# Mutating a minibinder against a Spiribacter halobius zinc-binding domain protein

The target surface covered by this binder centred on a helix carrying both arginines and leucines. Nearby lay a strand phenylalanine, several loops and a tyrosine-bearing helix. The target was a zinc-binding domain-containing protein from Spiribacter halobius, possibly a single domain of it.

Target sequence: MQPYCPLPSRQLLARRLANGKYIFGPDGLEKRCCGCEEYWPADTEFWFAVPSAADGLQSMCKACYAERYSARREVA

Starting 80-residue minibinder: GPPPPPAADDDDDDDAAAAAANDDNALDGVDPDATAKVILQYLKNLDSMSPKNKAIFQYLMEGVMEHPKIMKALKKLMAQ

A model of the two together, with the target as the first chain:
Amino acid sequence: MQPYCPLPSRQLLARRLANGKYIFGPDGLEKRCCGCEEYWPADTEFWFAVPSAADGLQSMCKACYAERYSARREVA
Amino acid sequence: GPPPPPAADDDDDDDAAAAAANDDNALDGVDPDATAKVILQYLKNLDSMSPKNKAIFQYLMEGVMEHPKIMKALKKLMAQ
């Protein structure tokens, strides 16, 4: 599956650059994972697509999501 | 099958406000001082930005130039 790089609105981009949730990384915009607090390229290679999200991407990277999803299935 | 797509996560306060605004002609709800500071940092390092990052930054600046509070804060920082 080809990575998808949604372009956030100017409002969202400004807000997240200001609060550190986005940075300009070496080859594109990077998004901060709310789980590990690492920055990854803001595309569907590192984040699940969430059409209802403001930037179309999940707020935690795929690695953190997989860990939390596995933990939720263990409890359930 | 893959895990279900999650709902928006714990950090969604900014996302909810941005989604509600849902237009490009208003940067309302952003902190003008914080925004201007980060813009200035990238302006000072513009020559070291990749072409991809420069294009995104230019896209952002087009909206910032139309936002009086951010522009005022940026001009004030540049005068220091």
């Amino acid at each position: 599956m080809q990575p998808y790089c949604p372009l956030p609105s100017r409002q969202l981009l400004a807000r997240r650059l200001a609060n550190g949730k986005y940075i300009f990384g070496p080859d594109g915009l990077e998004k901060r994972c709310c789980g590990c607090e690492e920055y990854w390229p803001a595309d569907t290679e590192f984040w699940f697509a969430v059409p209802s999200a403001a930037d179309g991407l999940q707020s935690m990277c795929k690695a953190c999501y997989a860990e939390r999803y596995s933990a939720r299935r263990e409890v359930a | 099958g893959p895990p279900p797509p999650p709902a928006a996560d714990d950090d969604d306060d900014d996302d909810a406000a941005a989604a509600a605004a849902n237009d490009d002609n208003a940067l309302d709800g952003v902190d003008p001082d914080a925004t201007a500071k980060v813009i200035l940092q990238y302006l000072k390092n513009l020559d070291s930005m990749s072409p991809k990052n420069k294009a995104i930054f230019q896209y952002l600046m087009e909206g910032v130039m139309e936002h009086p509070k951010i522009m005022k804060a940026l001009k004030k920082l540049m005068a220091q």

All structures and outcomes here were computed, not measured, and real binding may differ. Each step mutated the running best, initially the starting design, and only predicted improvements were carried forward. Mutations always refer to the binder.

## Step 1: D11Q+V38E+L60W

Variant D11Q+V38E+L60W showed a predicted loss in affinity. Binder V38, in helix 2, had rested against target L17, which glutamate only grazed; a charge probably suited that hydrophobic spot poorly. The tryptophan in helix 3 reached target L17 and F24, but binder Y42 lost its hydrogen bond to the latter's backbone. The loop glutamine loosened contact with target C34.

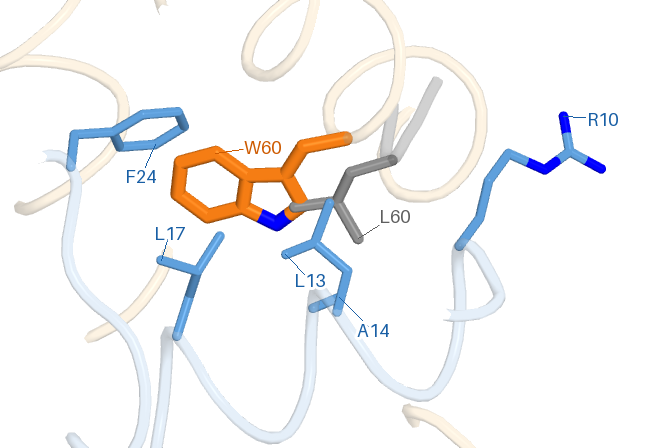
L60W, with the old side chain gray, the new one orange, and target R10, L13, A14, L17 and F24 blue. Throughout, dashed lines are the polar contacts of just the one model drawn; the description keeps to bonds found in a majority of the models.

## Step 2: D9E+N22G+K52R

Against the running best, D9E+N22G+K52R tied in predicted binding. The longer glutamate gave up a loop hydrogen bond to target S59, and arginine only brushed target G28, where lysine had packed. Binder position 22 made no lasting contact either way.

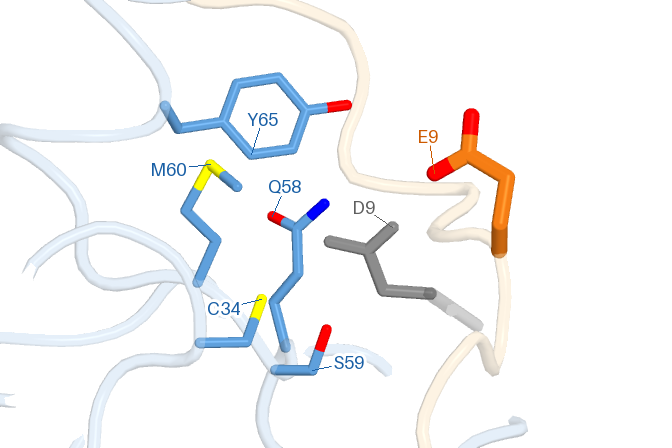
D9E beside target Q58, S59 and M60.

## Step 3: P6A+A26N+I56L

P6A+A26N+I56L was a predicted gain for binding and became the running best. Binder loop residue N26 formed a backbone hydrogen bond to target Q11, while leucine preserved helix 3's contact with target F24. Alanine let go of target V50 and Q58, and binder P2 settled against target Y65, A66 and Y69. No single mutation could be credited.

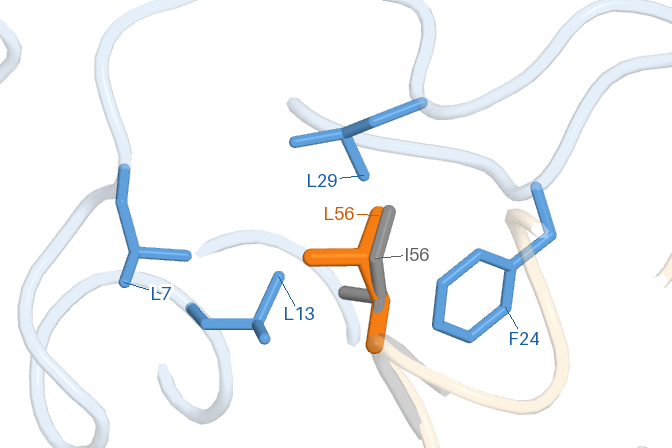
I56L among target L7, L13, F24 and L29.

## Step 4: P2E+A18S+M49Y

Variant P2E+A18S+M49Y lost affinity in the model. Glutamate abandoned the target's tyrosine-bearing helix, and tyrosine failed to replace methionine against target F24. In helix 1, serine lost alanine's packing against target Q11 and L12, along with backbone hydrogen bonds. Any of these losses could have mattered.

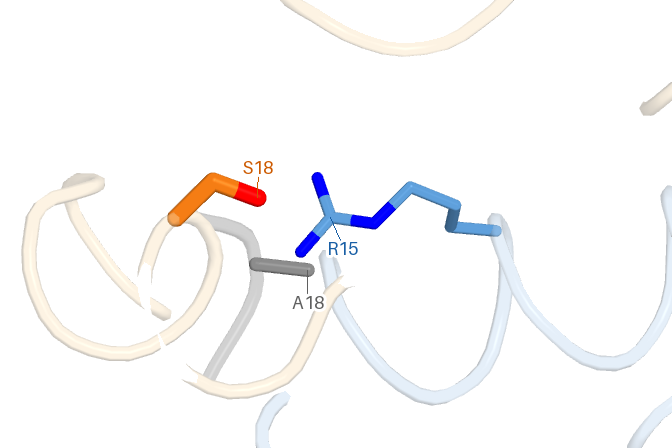
A18S near target R15, with the old binder overlaid on the new pose.

## Step 5: D9N+D11I+L60W

Against D9N+D11I+L60W, the running best held a large predicted advantage. Asparagine dropped the hydrogen bond to target S59, isoleucine found no stable partner, and binder P2 left the target's tyrosine-bearing helix. Tryptophan again touched more hydrophobic surface than leucine, a reminder that extra contact need not improve a design.

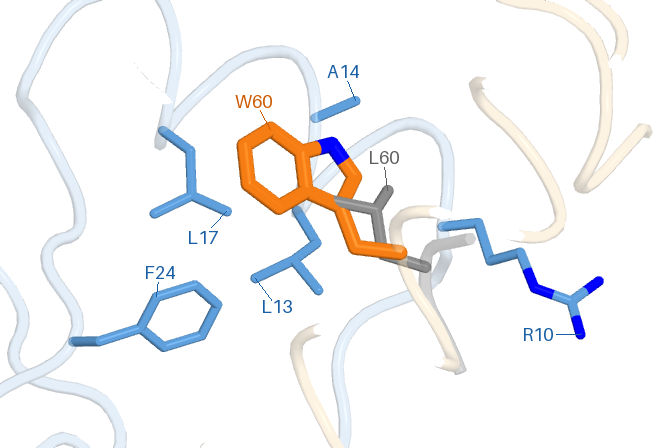
L60W beside target L13, A14, L17 and F24.

## Step 6: D9L

D9L was predicted to be binding-neutral. Leucine exchanged the hydrogen bond to target S59 for packing against target Q58 and M60. This single mutation suggested that the bond was replaceable.

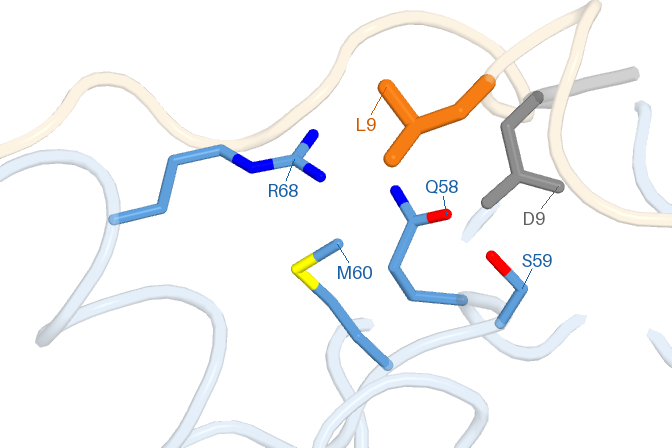
D9L with target Q58, S59, M60 and R68.

## Step 7: G29E+V38P+G63P

Variant G29E+V38P+G63P suffered a large predicted loss in affinity. The binder could not be placed reliably, so its new contacts were unknown. Previously, binder G29 had hydrogen-bonded through its backbone to target R15, and binder V38 had touched target L17. Proline lacks the amide hydrogen that helices rely on, so it may have disrupted helices 2 and 3.

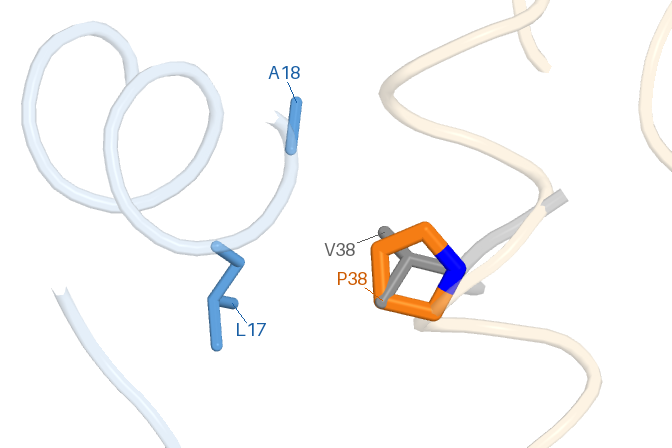
V38P with target L17 and A18.

## Step 8: D12Q+D15E+A19L

D12Q+D15E+A19L and the running best came out level in modelled binding. Binder positions 12 and 15 lost their salt bridges to the basic patch of target R15, R16 and K21. Glutamate instead touched target A54, which binder position 19 released. The contacts did not explain why this cost so little.

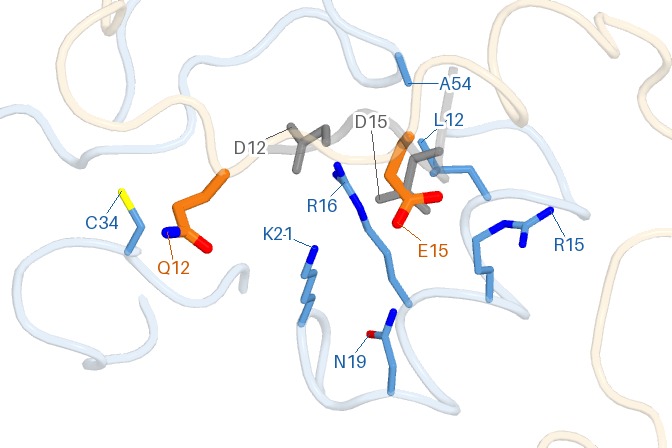
D15E and D12Q near target R15, R16, K21 and A54.

## Step 9: P4A+D11S+Y59K

P4A+D11S+Y59K was a computed loss for binding. Binder Y59, in helix 3, had nestled among target L7, S9, R10 and L13 and hydrogen-bonded to the target backbone. Lysine retained only a backbone hydrogen bond to target R10 and brought positive charge near that arginine. The loop mutations changed few contacts, making the missing tyrosine the likeliest cause.

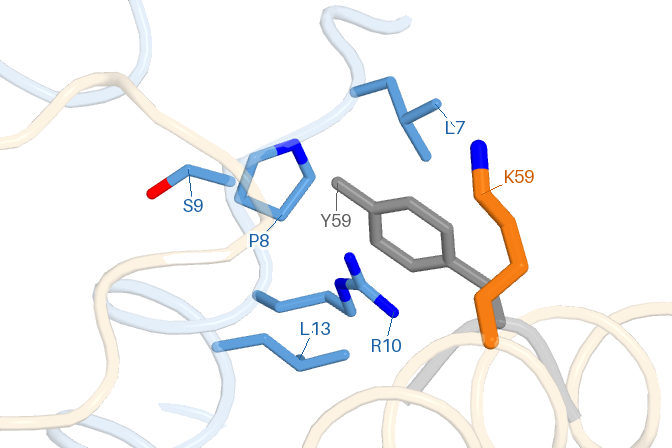
Y59K among target L7, P8, S9, R10 and L13.

## Step 10: A17V

Variant A17V left predicted affinity about unchanged. This helix 1 alanine had only skimmed target Q11, and valine made no persistent contact, as expected of a peripheral position.

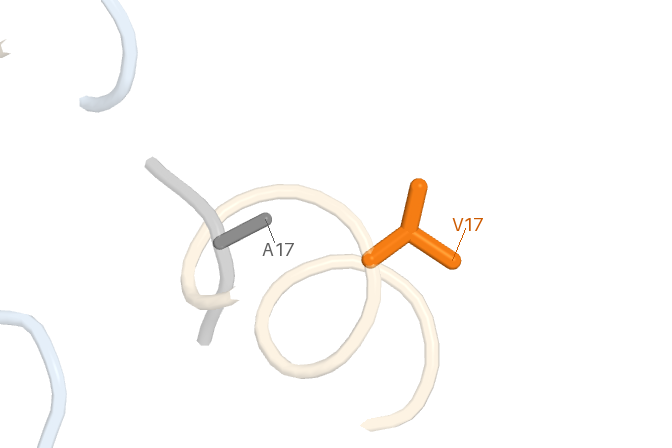
A17V, with the old binder overlaid on the new pose and no target residue near enough to draw.

## Step 11: A7Y+D24E+N53S

Compared with the running best, A7Y+D24E+N53S was a predicted tie. The loop tyrosine reached target M60, Y65 and R68, and glutamate's backbone bonded to target R10. Serine preserved helix 3's hydrogen bonding to the target G25 backbone. The binder's N-terminal prolines lost contacts, perhaps offsetting the additions.

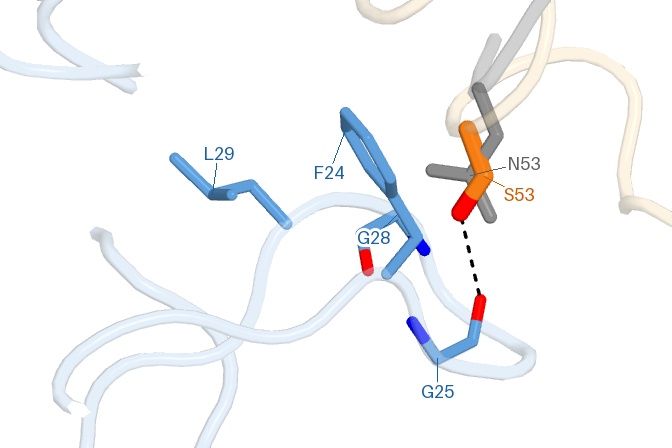
N53S beside target F24, G25, G28 and L29.

## Step 12: P4V+L27Y+V30D

P4V+L27Y+V30D was a predicted loss for binding. Tyrosine kept leucine's partners and added a hydrogen bond to the target R10 backbone. However, aspartate lost valine's contact with target Q11, binder position 4 left target F48, and the neighbouring prolines lost contacts with target Y65. The cost could not be assigned among these loop mutations.

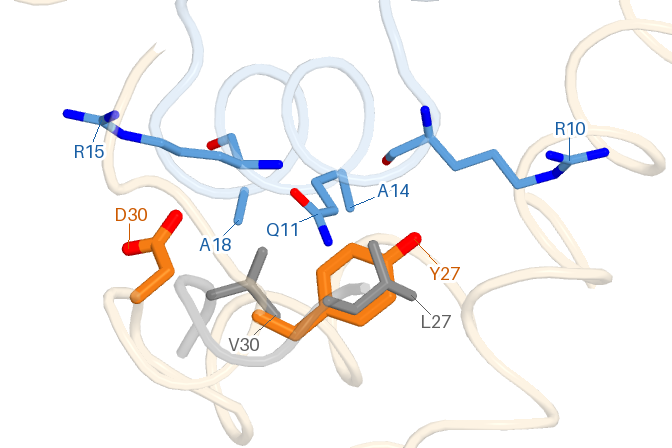
L27Y and V30D along target R10, Q11, A14 and R15.

## Step 13: Y42Q

Variant Y42Q showed essentially no change in computed affinity. Glutamine in helix 2 still leaned on target F24 but lacked tyrosine's hydrogen bond to its backbone. That bond therefore seemed dispensable, and an unlikely sole explanation for step 1.

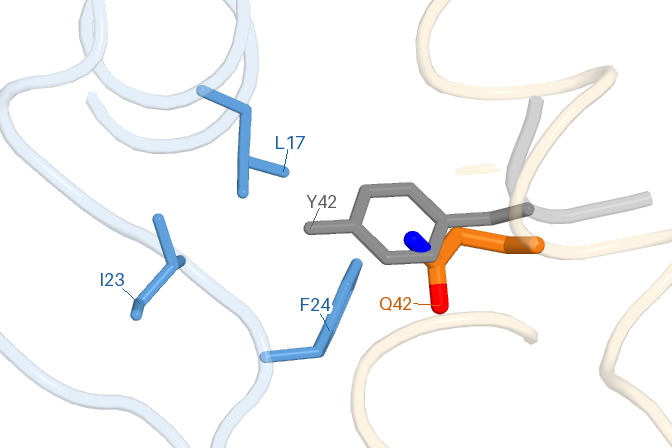
Y42Q near target L17, I23 and F24.

## Step 14: V30H

Between V30H and the running best, the predicted advantage went to the running best. Histidine kept valine's contacts with target Q11 and R15 and added hydrogen bonds to their backbones. Yet binder P5 and A8 lost contacts around target V50 to A53, so accommodating the larger ring may have carried a distant cost.

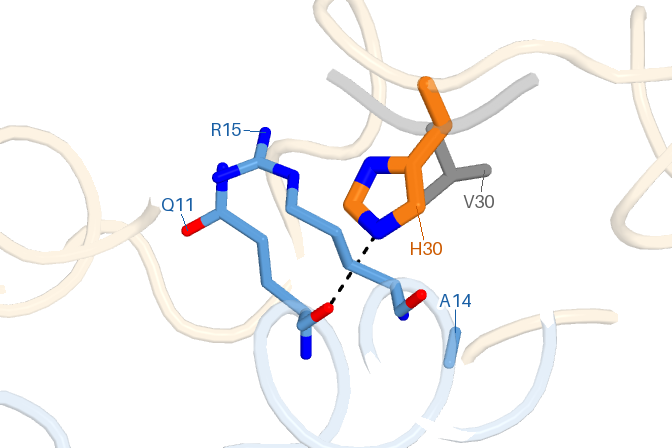
V30H beside target Q11, A14 and R15.

## Step 15: D24P

D24P was a modelled gain for binding and was carried forward. Aspartate had lain against target R10, whereas proline only grazed target R10 and Q11, so contacts did not explain the gain. Proline restricts backbone motion and may have steadied this loop.

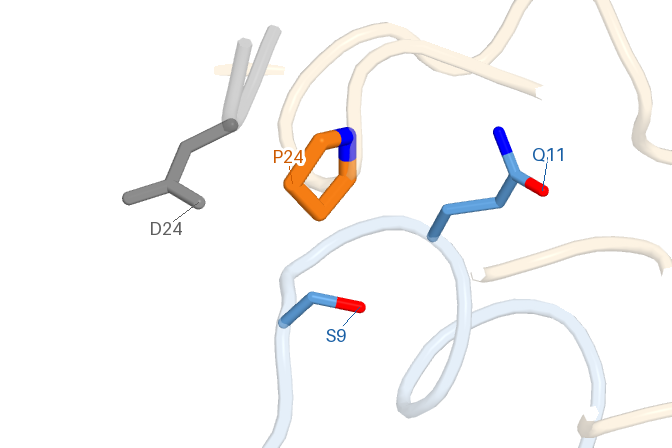
D24P near target S9 and Q11, with the old binder overlaid on the new pose.

## Step 16: D14A+K52R+I70T

Variant D14A+K52R+I70T gained predicted affinity and became the running best. Alanine in helix 1 traded a salt bridge with target K21 for packing against target R15. Arginine in helix 3 hydrogen-bonded to the target D27 backbone, while binder position 70, in helix 4, stayed off the interface. K52R had also appeared in step 2's tie, so its own contribution remained uncertain.

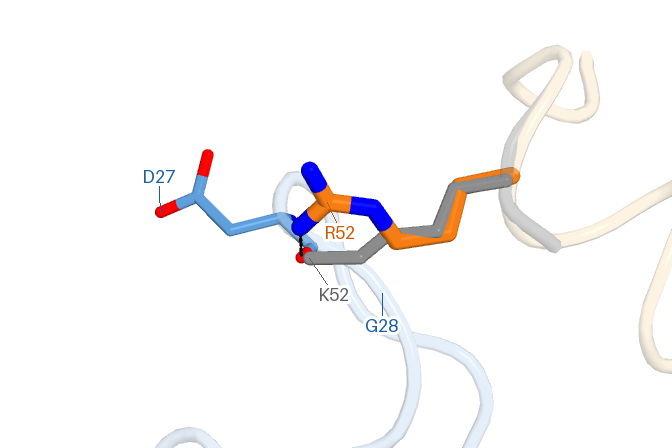
K52R beside target D27 and G28.

## Step 17: T35V

Against T35V, the running best kept the predicted advantage. Valine in helix 2 sat against target A14, which the similarly sized threonine had only brushed. The contacts offered no explanation for the loss.

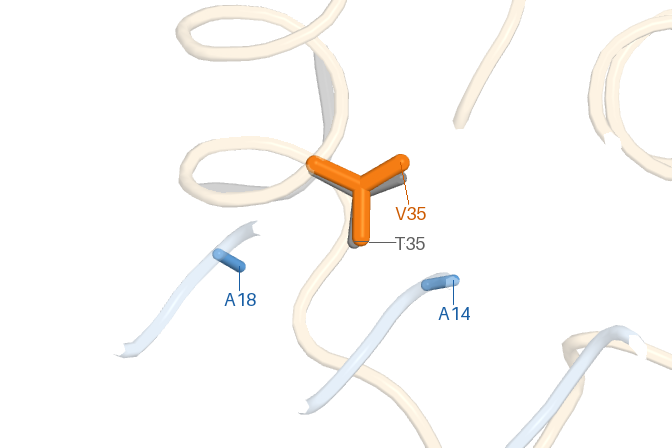
T35V near target A14 and A18.

## What this target wants from a binder

The best design came from step 16 and carried P6A+D14A+D24P+A26N+K52R+I56L+I70T. It was predicted to bind far better than the start, with a confidently modelled interface.

Final sequence: GPPPPAAADDDDDADAAAAAANDPNNLDGVDPDATAKVILQYLKNLDSMSPRNKALFQYLMEGVMEHPKTMKALKKLMAQ

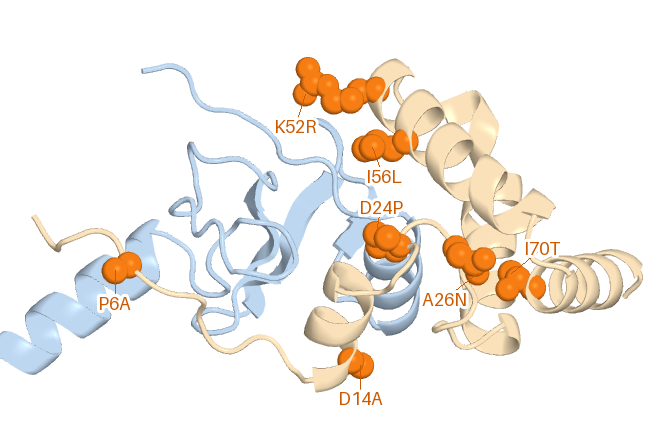
The final complex, with the target pale blue, the binder pale orange and the side chains that differ from the start as orange spheres.

The predictions favored nonpolar side chains of moderate size over the target's hydrophobic surface: binder V38 at target L17, binder L60 at target A14, and binder L56 at target F24, flanked by binder M49 and F57. They also favored keeping binder Y59, whose ring and hydroxyl suited the site around target R10, and the N-terminal prolines against target Y65 and Y69.

Near target Q11, the preferred binder loop held P24, N26 and V30. Binder R52 and N53 supplied polar groups to the target backbone. Binder aspartates 11, 12 and 15 complemented the basic patch, although individual salt bridges appeared expendable, and binder positions 9, 17 and 42 tolerated the single replacements tried.

The predictions disfavored V30H and T35V individually. Prolines within helices, charge at binder position 38, L60W and Y59K also looked best avoided, though each was tested only alongside other mutations.